Nanobody design against octopus profilin

The target was profilin from octopus, a member of a family of small actin-binding proteins. The site spanned helical surfaces near both ends of its chain, along with neighboring loop residues.

Target sequence: MNSLAFAPASHYHQNSSWKKWLEHLLKNFKNLELREAGLVLHSGLTLSRSKGFKITNKELQHIGNCFCDPTIELISLNGITYCIKVFTPTQLVAFNGARYVVISKTQSMFIILLCSSPKKSRALSDWLKIAASKIIDPQP

The starting binder was a nanobody of 116 residues: EVQLQASGGGLVQAGGSLRLSCAASRSISSFFTMGWYRQAPGKQRELVASIFDGGFTNYPDSVKGRFAISRDNAENTVYLQMNSLKPEDTAVYYCNTLNYGAEEFWGQGTQVTVSS

The predicted pose of the binder on its target:
Amino acid sequence: MNSLAFAPASHYHQNSSWKKWLEHLLKNFKNLELREAGLVLHSGLTLSRSKGFKITNKELQHIGNCFCDPTIELISLNGITYCIKVFTPTQLVAFNGARYVVISKTQSMFIILLCSSPKKSRALSDWLKIAASKIIDPQP
Amino acid sequence: EVQLQASGGGLVQAGGSLRLSCAASRSISSFFTMGWYRQAPGKQRELVASIFDGGFTNYPDSVKGRFAISRDNAENTVYLQMNSLKPEDTAVYYCNTLNYGAEEFWGQGTQVTVSS
């Protein structure tokens, strides 16, 4: 087994930095009705999350499957099932009525935003694409 | 609408230092992130430093430990301190911002040339 392929969380910035990052994001995007957010490593480790962000390991594994298999049409998060409407290798957007989710995939993590103003989903997804590009993942 | 002016480039010998400045026409306290990119002739533009609202910074391995990004909210300016410069750091350096309003802005480039 190549143990270097599984880097510990200590290769990332301190949890307090990610917590502040997420707190500022939630505060500044209340007008877009961003309700919950999480930064989760592909390995399953949560770097930071909002209070109501509670995804299961099964849900996380399914997120990974969605990025590998574009025929998957449904995704479940916090016990709510969403229909995937926009998909690229690095981002998906899924809807359930007035709720939607945007997930961007970086080399090492998922950035997951849970929102309730679907008319603004394009603006938020475009913004997140740019924001994710400014996060530099450590080498495995 | 947001104007970014990058300055501080020039010619420097290997091992030397330069400090780049990026002055913004609006308060930088409203920006989600500010950063520096560089582009050498014939190469793709690459991110070399970013600073997020809340103070989080990150760098690629090629410059980590040598470059430091910082911000001065009172002066609406972001800095890139570049130490231990190498010839491979020769490039045009661009500053860039992303605000919470979903717009990305770019400054003019400033040339950095590192001679051996």

Residues are numbered sequentially along each chain, without an antibody numbering scheme, and CDR1, CDR2 and CDR3 are the nanobody's binding loops. All structures and binding outcomes here were computed, and none was measured.

The first trial put leucine in place of the binder's Gly54, a CDR2 residue that only grazed the target's Lys20 and His24. The model estimated that this diminished binding. No reliable pose emerged. The loop may have needed glycine's small size or backbone freedom, and the starting design was kept.

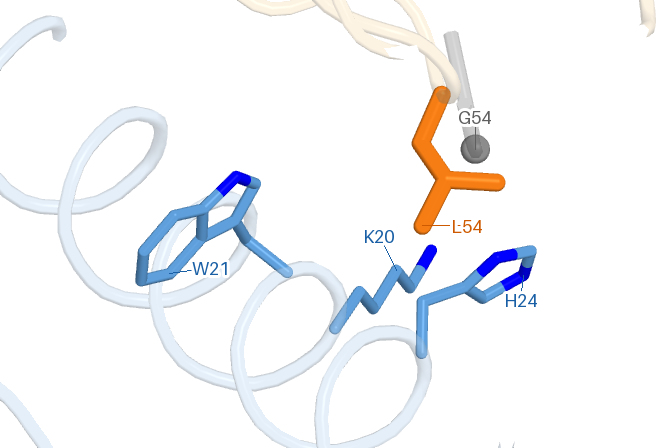
Leucine in place of Gly54 near the target's Lys20, Trp21 and His24, with the old side chain gray, the new one orange and target residues blue. Each close-up shows one of several predicted models, with close polar atoms joined by dashes; the text counts only contacts that most of the models share.

The second trial put methionine in place of Phe32 in CDR1 and glutamine in place of Glu104 in CDR3. Phe32 had rested against the target's Trp21, Trp127 and Ala131, while Glu104 had touched Ile130 and formed a salt bridge with Lys134. Judged against the best design so far, the predicted hold was looser. Methionine kept the same partners, but neutral glutamine gave up the salt bridge, and the binder's Asn58 lost a hydrogen bond. The missing charge was a plausible, though unisolated, cause. Neither edit was kept.

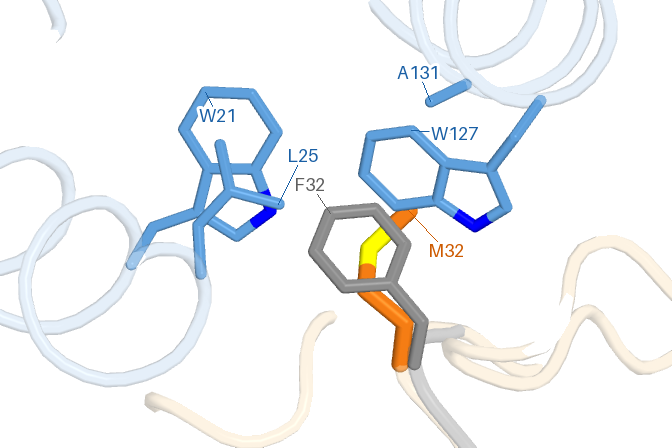
Methionine in place of Phe32, with the target's Trp21, Leu25, Trp127 and Ala131.

The third trial put glutamine in place of Asn58, a CDR2 residue that lay against the target's Ile136 and hydrogen-bonded to its backbone. In the prediction, this variant bound more strongly, and it became the best design so far. Glutamine preserved both interactions. Its longer reach may have seated the amide more comfortably, but the contacts alone did not explain the gain.

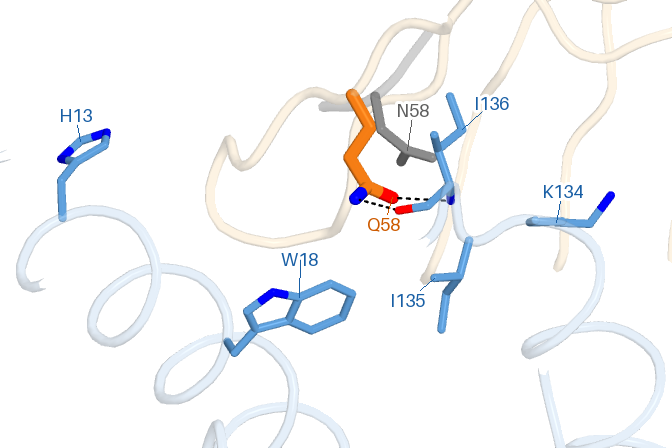
Glutamine in place of Asn58, with the target's Trp18, Lys134, Ile135 and Ile136.

The fourth trial put tryptophan in place of Thr33 in CDR1 and glutamate in place of Tyr100 in CDR3. The old residues had touched the target's Lys134 and its Asn28 and Phe29, respectively. The predicted effect on binding was negligible. Trp33 still met Lys134, Glu100 only brushed Phe29, and the binder's Leu98 and Asn99 lost their contacts with the target's Trp127. One edit may have offset the other, and neither was kept.

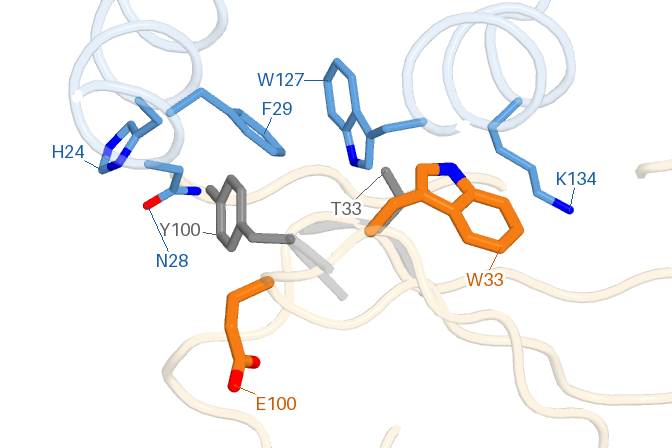
Glutamate in place of Tyr100 and tryptophan in place of Thr33, with the target's Asn28, Phe29, Trp127 and Lys134.

The fifth trial put leucine in place of Phe56 in CDR2 and lysine in place of Leu98 in CDR3. Phe56 had covered the target's Ser17 and Trp18, and Leu98 had nestled among Trp127, Ile130, Ala131 and Lys134. The model estimated that binding fell sharply, and the pair was dropped. The pose was uncertain. A positive charge in a largely nonpolar patch beside a target lysine was probably costly, though the lost ring could also have mattered.

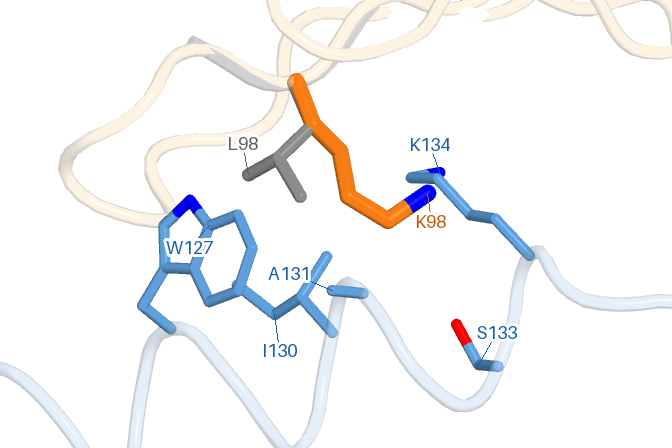
Lysine in place of Leu98, laid onto the earlier design's pose, with the target's Trp127, Ile130, Ala131 and Lys134.

The sixth trial put isoleucine in place of Ser50 in CDR2 and arginine in place of Glu104. Ser50 had lightly touched the target's Lys134, the salt-bridge partner of Glu104. The predicted hold was far looser than that of the best design so far, which was retained. No dependable pose was found. Arginine may have repelled Lys134, or the branched isoleucine may have crowded it.

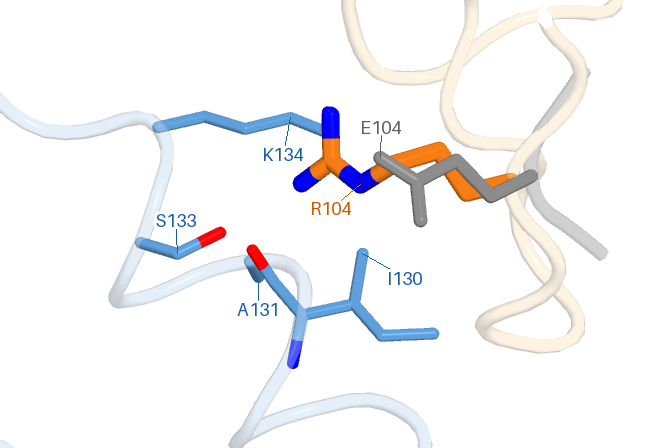
Arginine in place of Glu104, laid onto the earlier design's pose, with the target's Ile130 and Lys134.

The seventh trial put tryptophan in place of Ser30 and serine in place of Thr33, both in CDR1. Ser30 had made no consistent target contact, and Thr33 had leaned on the target's Lys134. This variant was predicted to bind more strongly, and both edits joined Gln58. Trp30 found no regular partner and Ser33 only skimmed Lys134, although the binder's Phe52 regained a contact with that lysine. These small shifts did not clearly explain the gain.

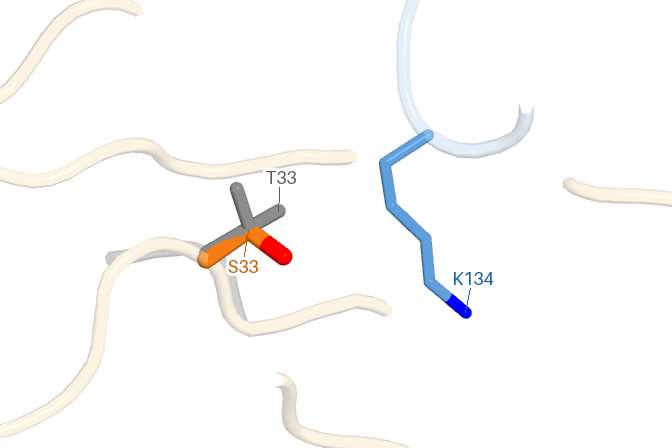
Serine in place of Thr33, with the target's Lys134.

The eighth trial put leucine in place of Phe52 in CDR2 and glycine in place of Leu98. Phe52 had lain against the target's Trp21, Lys134 and Ile135, and Leu98 against the patch around Trp127. The predicted result was much weaker binding, so both edits were discarded. The model could not settle on a pose. Shrinking these central side chains probably removed too much nonpolar packing.

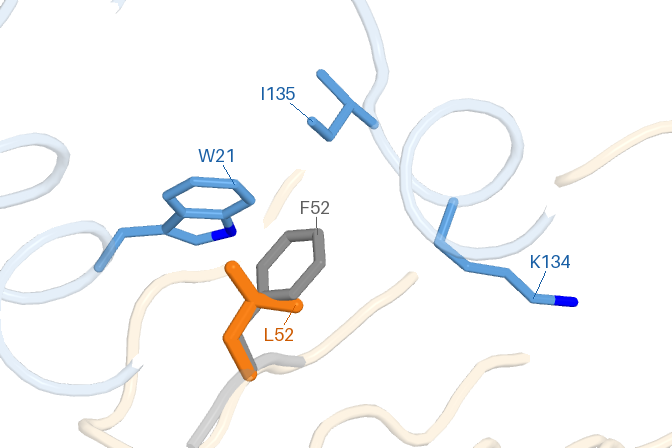
Leucine in place of Phe52, laid onto the earlier design's pose, with the target's Trp21, Lys134 and Ile135.

The ninth trial put leucine in place of Tyr100, which by then touched the target's Asn28, Phe29 and Trp127. The model estimated that this reduced binding, and tyrosine stayed. Leucine met Asn28 and Phe29 but missed Trp127, and the binder's Phe32 and Asp53 lost some packing. The ring's reach probably helped, although the earlier tolerance of glutamate alongside Trp33 suggested that its value depended on context.

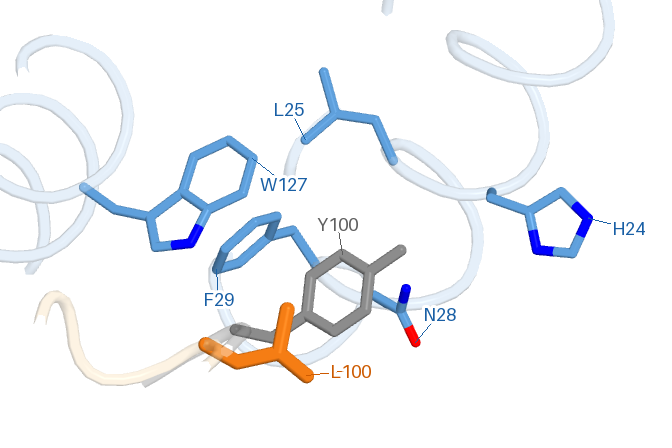
Leucine in place of Tyr100, with the target's Asn28, Phe29 and Trp127.

The tenth trial put valine in place of Phe32 and aspartate in place of Tyr100. Between them, the old rings had touched the target's Trp21, Asn28, Phe29, Trp127 and Ala131. Against the best design so far, the computed hold was far looser, and neither edit was kept. Val32 reached only Trp127 and Asp100 only Phe29, while the binder's Asp53 traded its hydrogen bond with the target's His24 for one with Asn28. The short side chains apparently left this aromatic surface poorly covered.

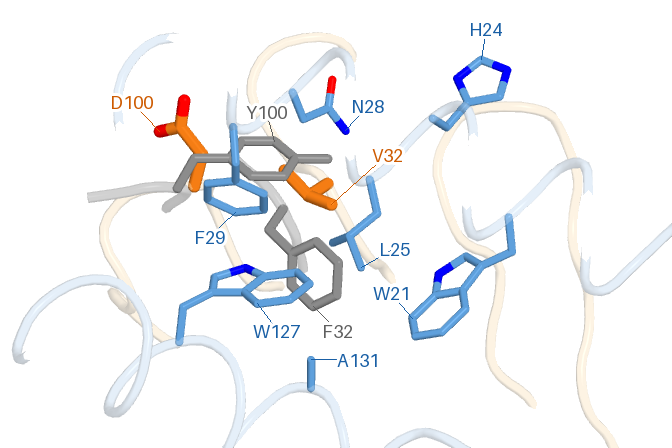
Aspartate in place of Tyr100 and valine in place of Phe32, with the target's Trp21, Asn28, Phe29 and Trp127.

The eleventh trial put valine in place of Gln58 and glutamine in place of Asn99 in CDR3. Gln58 had touched the target's Trp18 and Ile136 and hydrogen-bonded to the Ile136 backbone, while the backbone of Asn99 had bonded to Trp127. This variant was expected to bind much less strongly and was set aside. Its pose was unresolved. Valine's side chain cannot form a hydrogen bond, a likely cost, though the longer residue at 99 may also have disturbed CDR3.

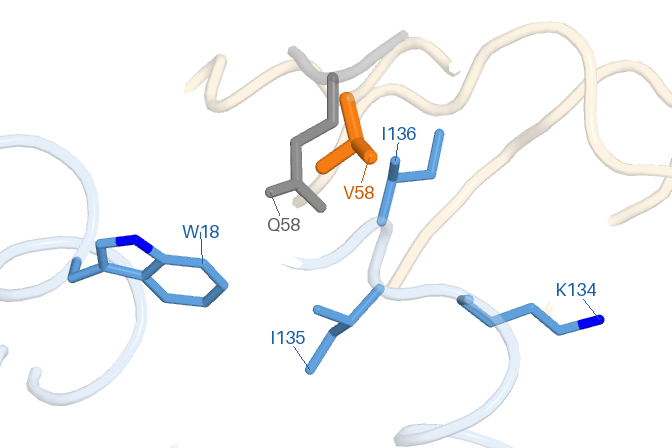
Valine in place of Gln58, laid onto the earlier design's pose, with the target's Trp18 and Ile136.

The twelfth trial put valine in place of Phe32 and glutamate in place of Ser33. Phe32 had bridged the target's Trp21, Trp127 and Ala131, and Ser33 had grazed Lys134. The prediction was a steep loss of binding, and the pair was dropped. No trustworthy pose remained. Both variants with Val32 had now fared poorly, suggesting that valine was too small, though it was never tested alone.

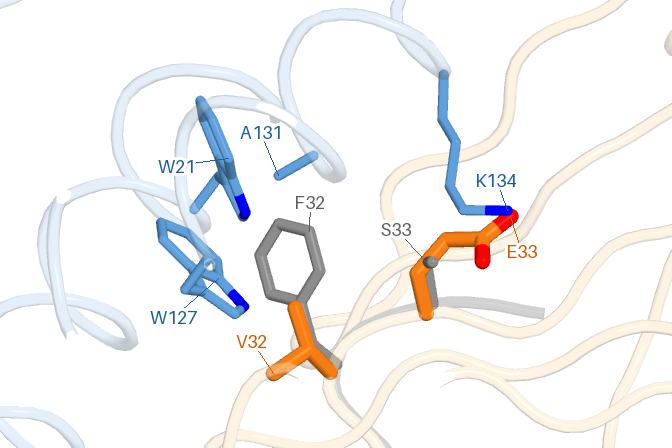
Valine in place of Phe32 and glutamate in place of Ser33, with the target's Trp21, Trp127, Ala131 and Lys134.

The thirteenth trial put proline in place of Ser50 and tyrosine in place of Leu98. In the best design so far, Ser50 had hydrogen-bonded to the backbone of the target's Lys134, and Leu98 had touched Trp127, Ile130, Ala131 and Lys134. The model estimated that the pair boosted binding, and both edits were carried forward. Pro50 settled against Ile136, and Tyr98 kept leucine's partners while adding a hydrogen bond to the Trp127 backbone. The binder's Trp30 also bonded to the target's Asn28. A ring with a polar tip seemed to suit this patch, but proline's packing could have contributed too.

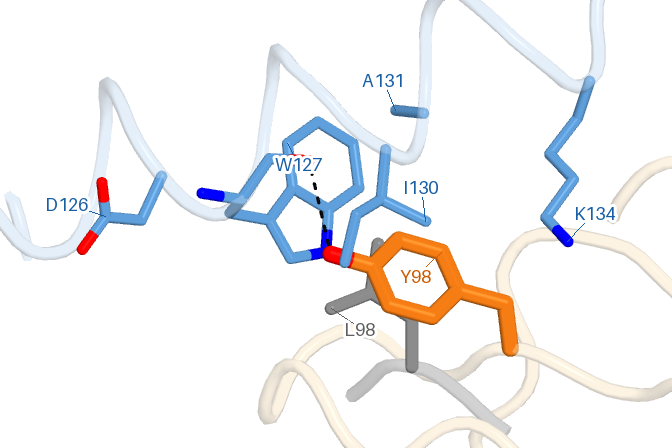
Tyrosine in place of Leu98, with the target's Trp127, Ile130, Ala131 and Lys134.

The fourteenth trial put tryptophan in place of Phe52, which had sat against the target's Trp21, Lys134 and Ile135. The predicted hold was far looser than that of the best design so far, so phenylalanine stayed. The binder adopted a different pose, with Trp52 against the target's Ile136, Asp137 and Pro138 and bonded to the Ile136 backbone. The larger ring probably did not fit the original space.

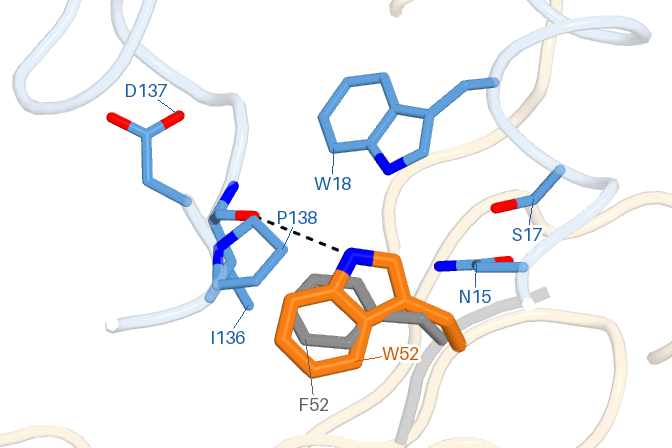
Tryptophan in place of Phe52, the old binder laid onto the new pose, with the target's Ile136, Asp137 and Pro138.

The fifteenth trial put lysine in place of Tyr98 and tryptophan in place of Tyr100. Tyr98 had covered the target's Trp127 patch and bonded to its backbone, while Tyr100 had touched Leu25, Asn28, Phe29 and Trp127. This variant was predicted to bind far less strongly and was not kept. The model could not place it with confidence. As in the fifth trial, Lys98 may have clashed in charge with the target's Lys134, though tryptophan's bulk was another possible cause.

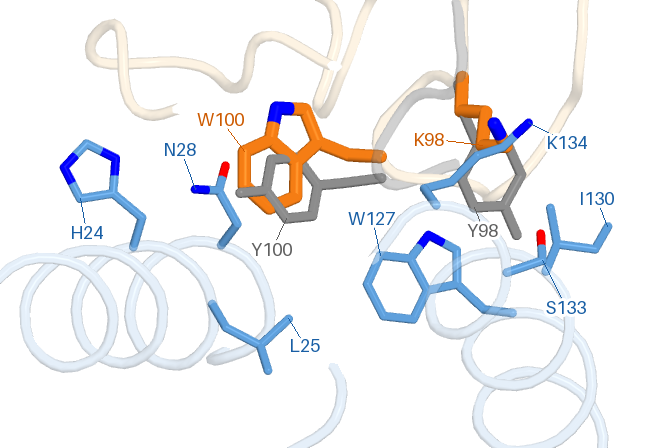
Tryptophan in place of Tyr100 and lysine in place of Tyr98, laid onto the earlier design's pose, with the target's Leu25, Asn28, Trp127 and Lys134.

The sixteenth trial put tryptophan in place of Phe32 and glutamine in place of Tyr59 in CDR2. Phe32 had met the target's Trp21, Trp127, Ala131 and Lys134, while Tyr59 had only brushed Phe6 and Ile136. The predicted result was a large drop in binding, and both edits were discarded. Trp32 missed Lys134, and Gln59 merely grazed Ile136. The binder's Trp30 and Asp53 lost their hydrogen bonds to the target's Asn28 and His24, although Tyr100 gained one to Asn28. The bigger ring may have displaced its neighbors, but an effect of Gln59 could not be excluded.

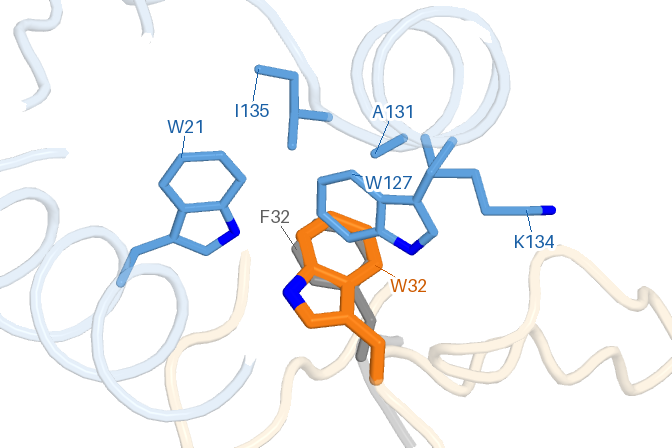
Tryptophan in place of Phe32, with the target's Trp21, Trp127, Ala131 and Lys134.

The best design overall came from the thirteenth trial and differed from the start by Trp30, Ser33, Pro50, Gln58 and Tyr98. Its interface was modelled with confidence, and its predicted binding was far stronger than that of the starting design.

Final sequence: EVQLQASGGGLVQAGGSLRLSCAASRSISWFFSMGWYRQAPGKQRELVAPIFDGGFTQYPDSVKGRFAISRDNAENTVYLQMNSLKPEDTAVYYCNTYNYGAEEFWGQGTQVTVSS

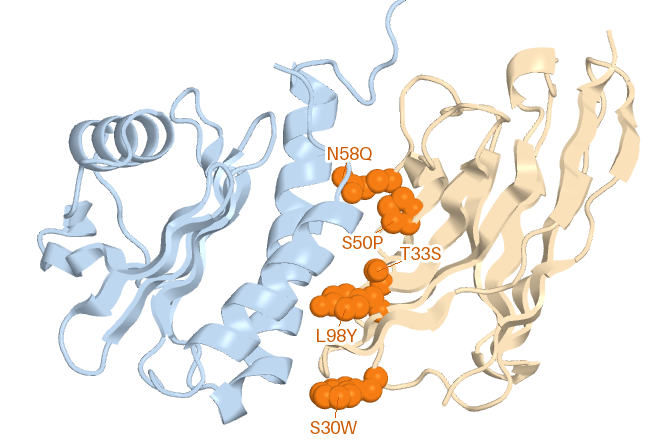
The whole final complex, with the target pale blue, the binder pale orange and the side chains that differ from the start as orange spheres.

The predictions favored a binder that covered the target's Trp21, Trp127 and neighboring nonpolar surface with well-fitted rings: phenylalanine at binder positions 32 and 52, and tyrosine at 98 and 100, with Phe56 over the target's Trp18. They also favored surrounding the target's Lys134 with polar partners, namely the acidic Glu104 and the hydrogen-bonding Tyr37 and Asn96. At the edges, the binder's Gln58 and Pro50 met the target's Ile136, while Asp53 and Trp30 bonded to its His24 and Asn28.

The predictions disfavored leucine at binder positions 54 and 100 and tryptophan at 52, each tested alone. Paired edits gave less certain warnings against positive charge at 98 or 104, removing the amide at 58, shrinking the side chains at 52 or 98, and making 32 either smaller or larger.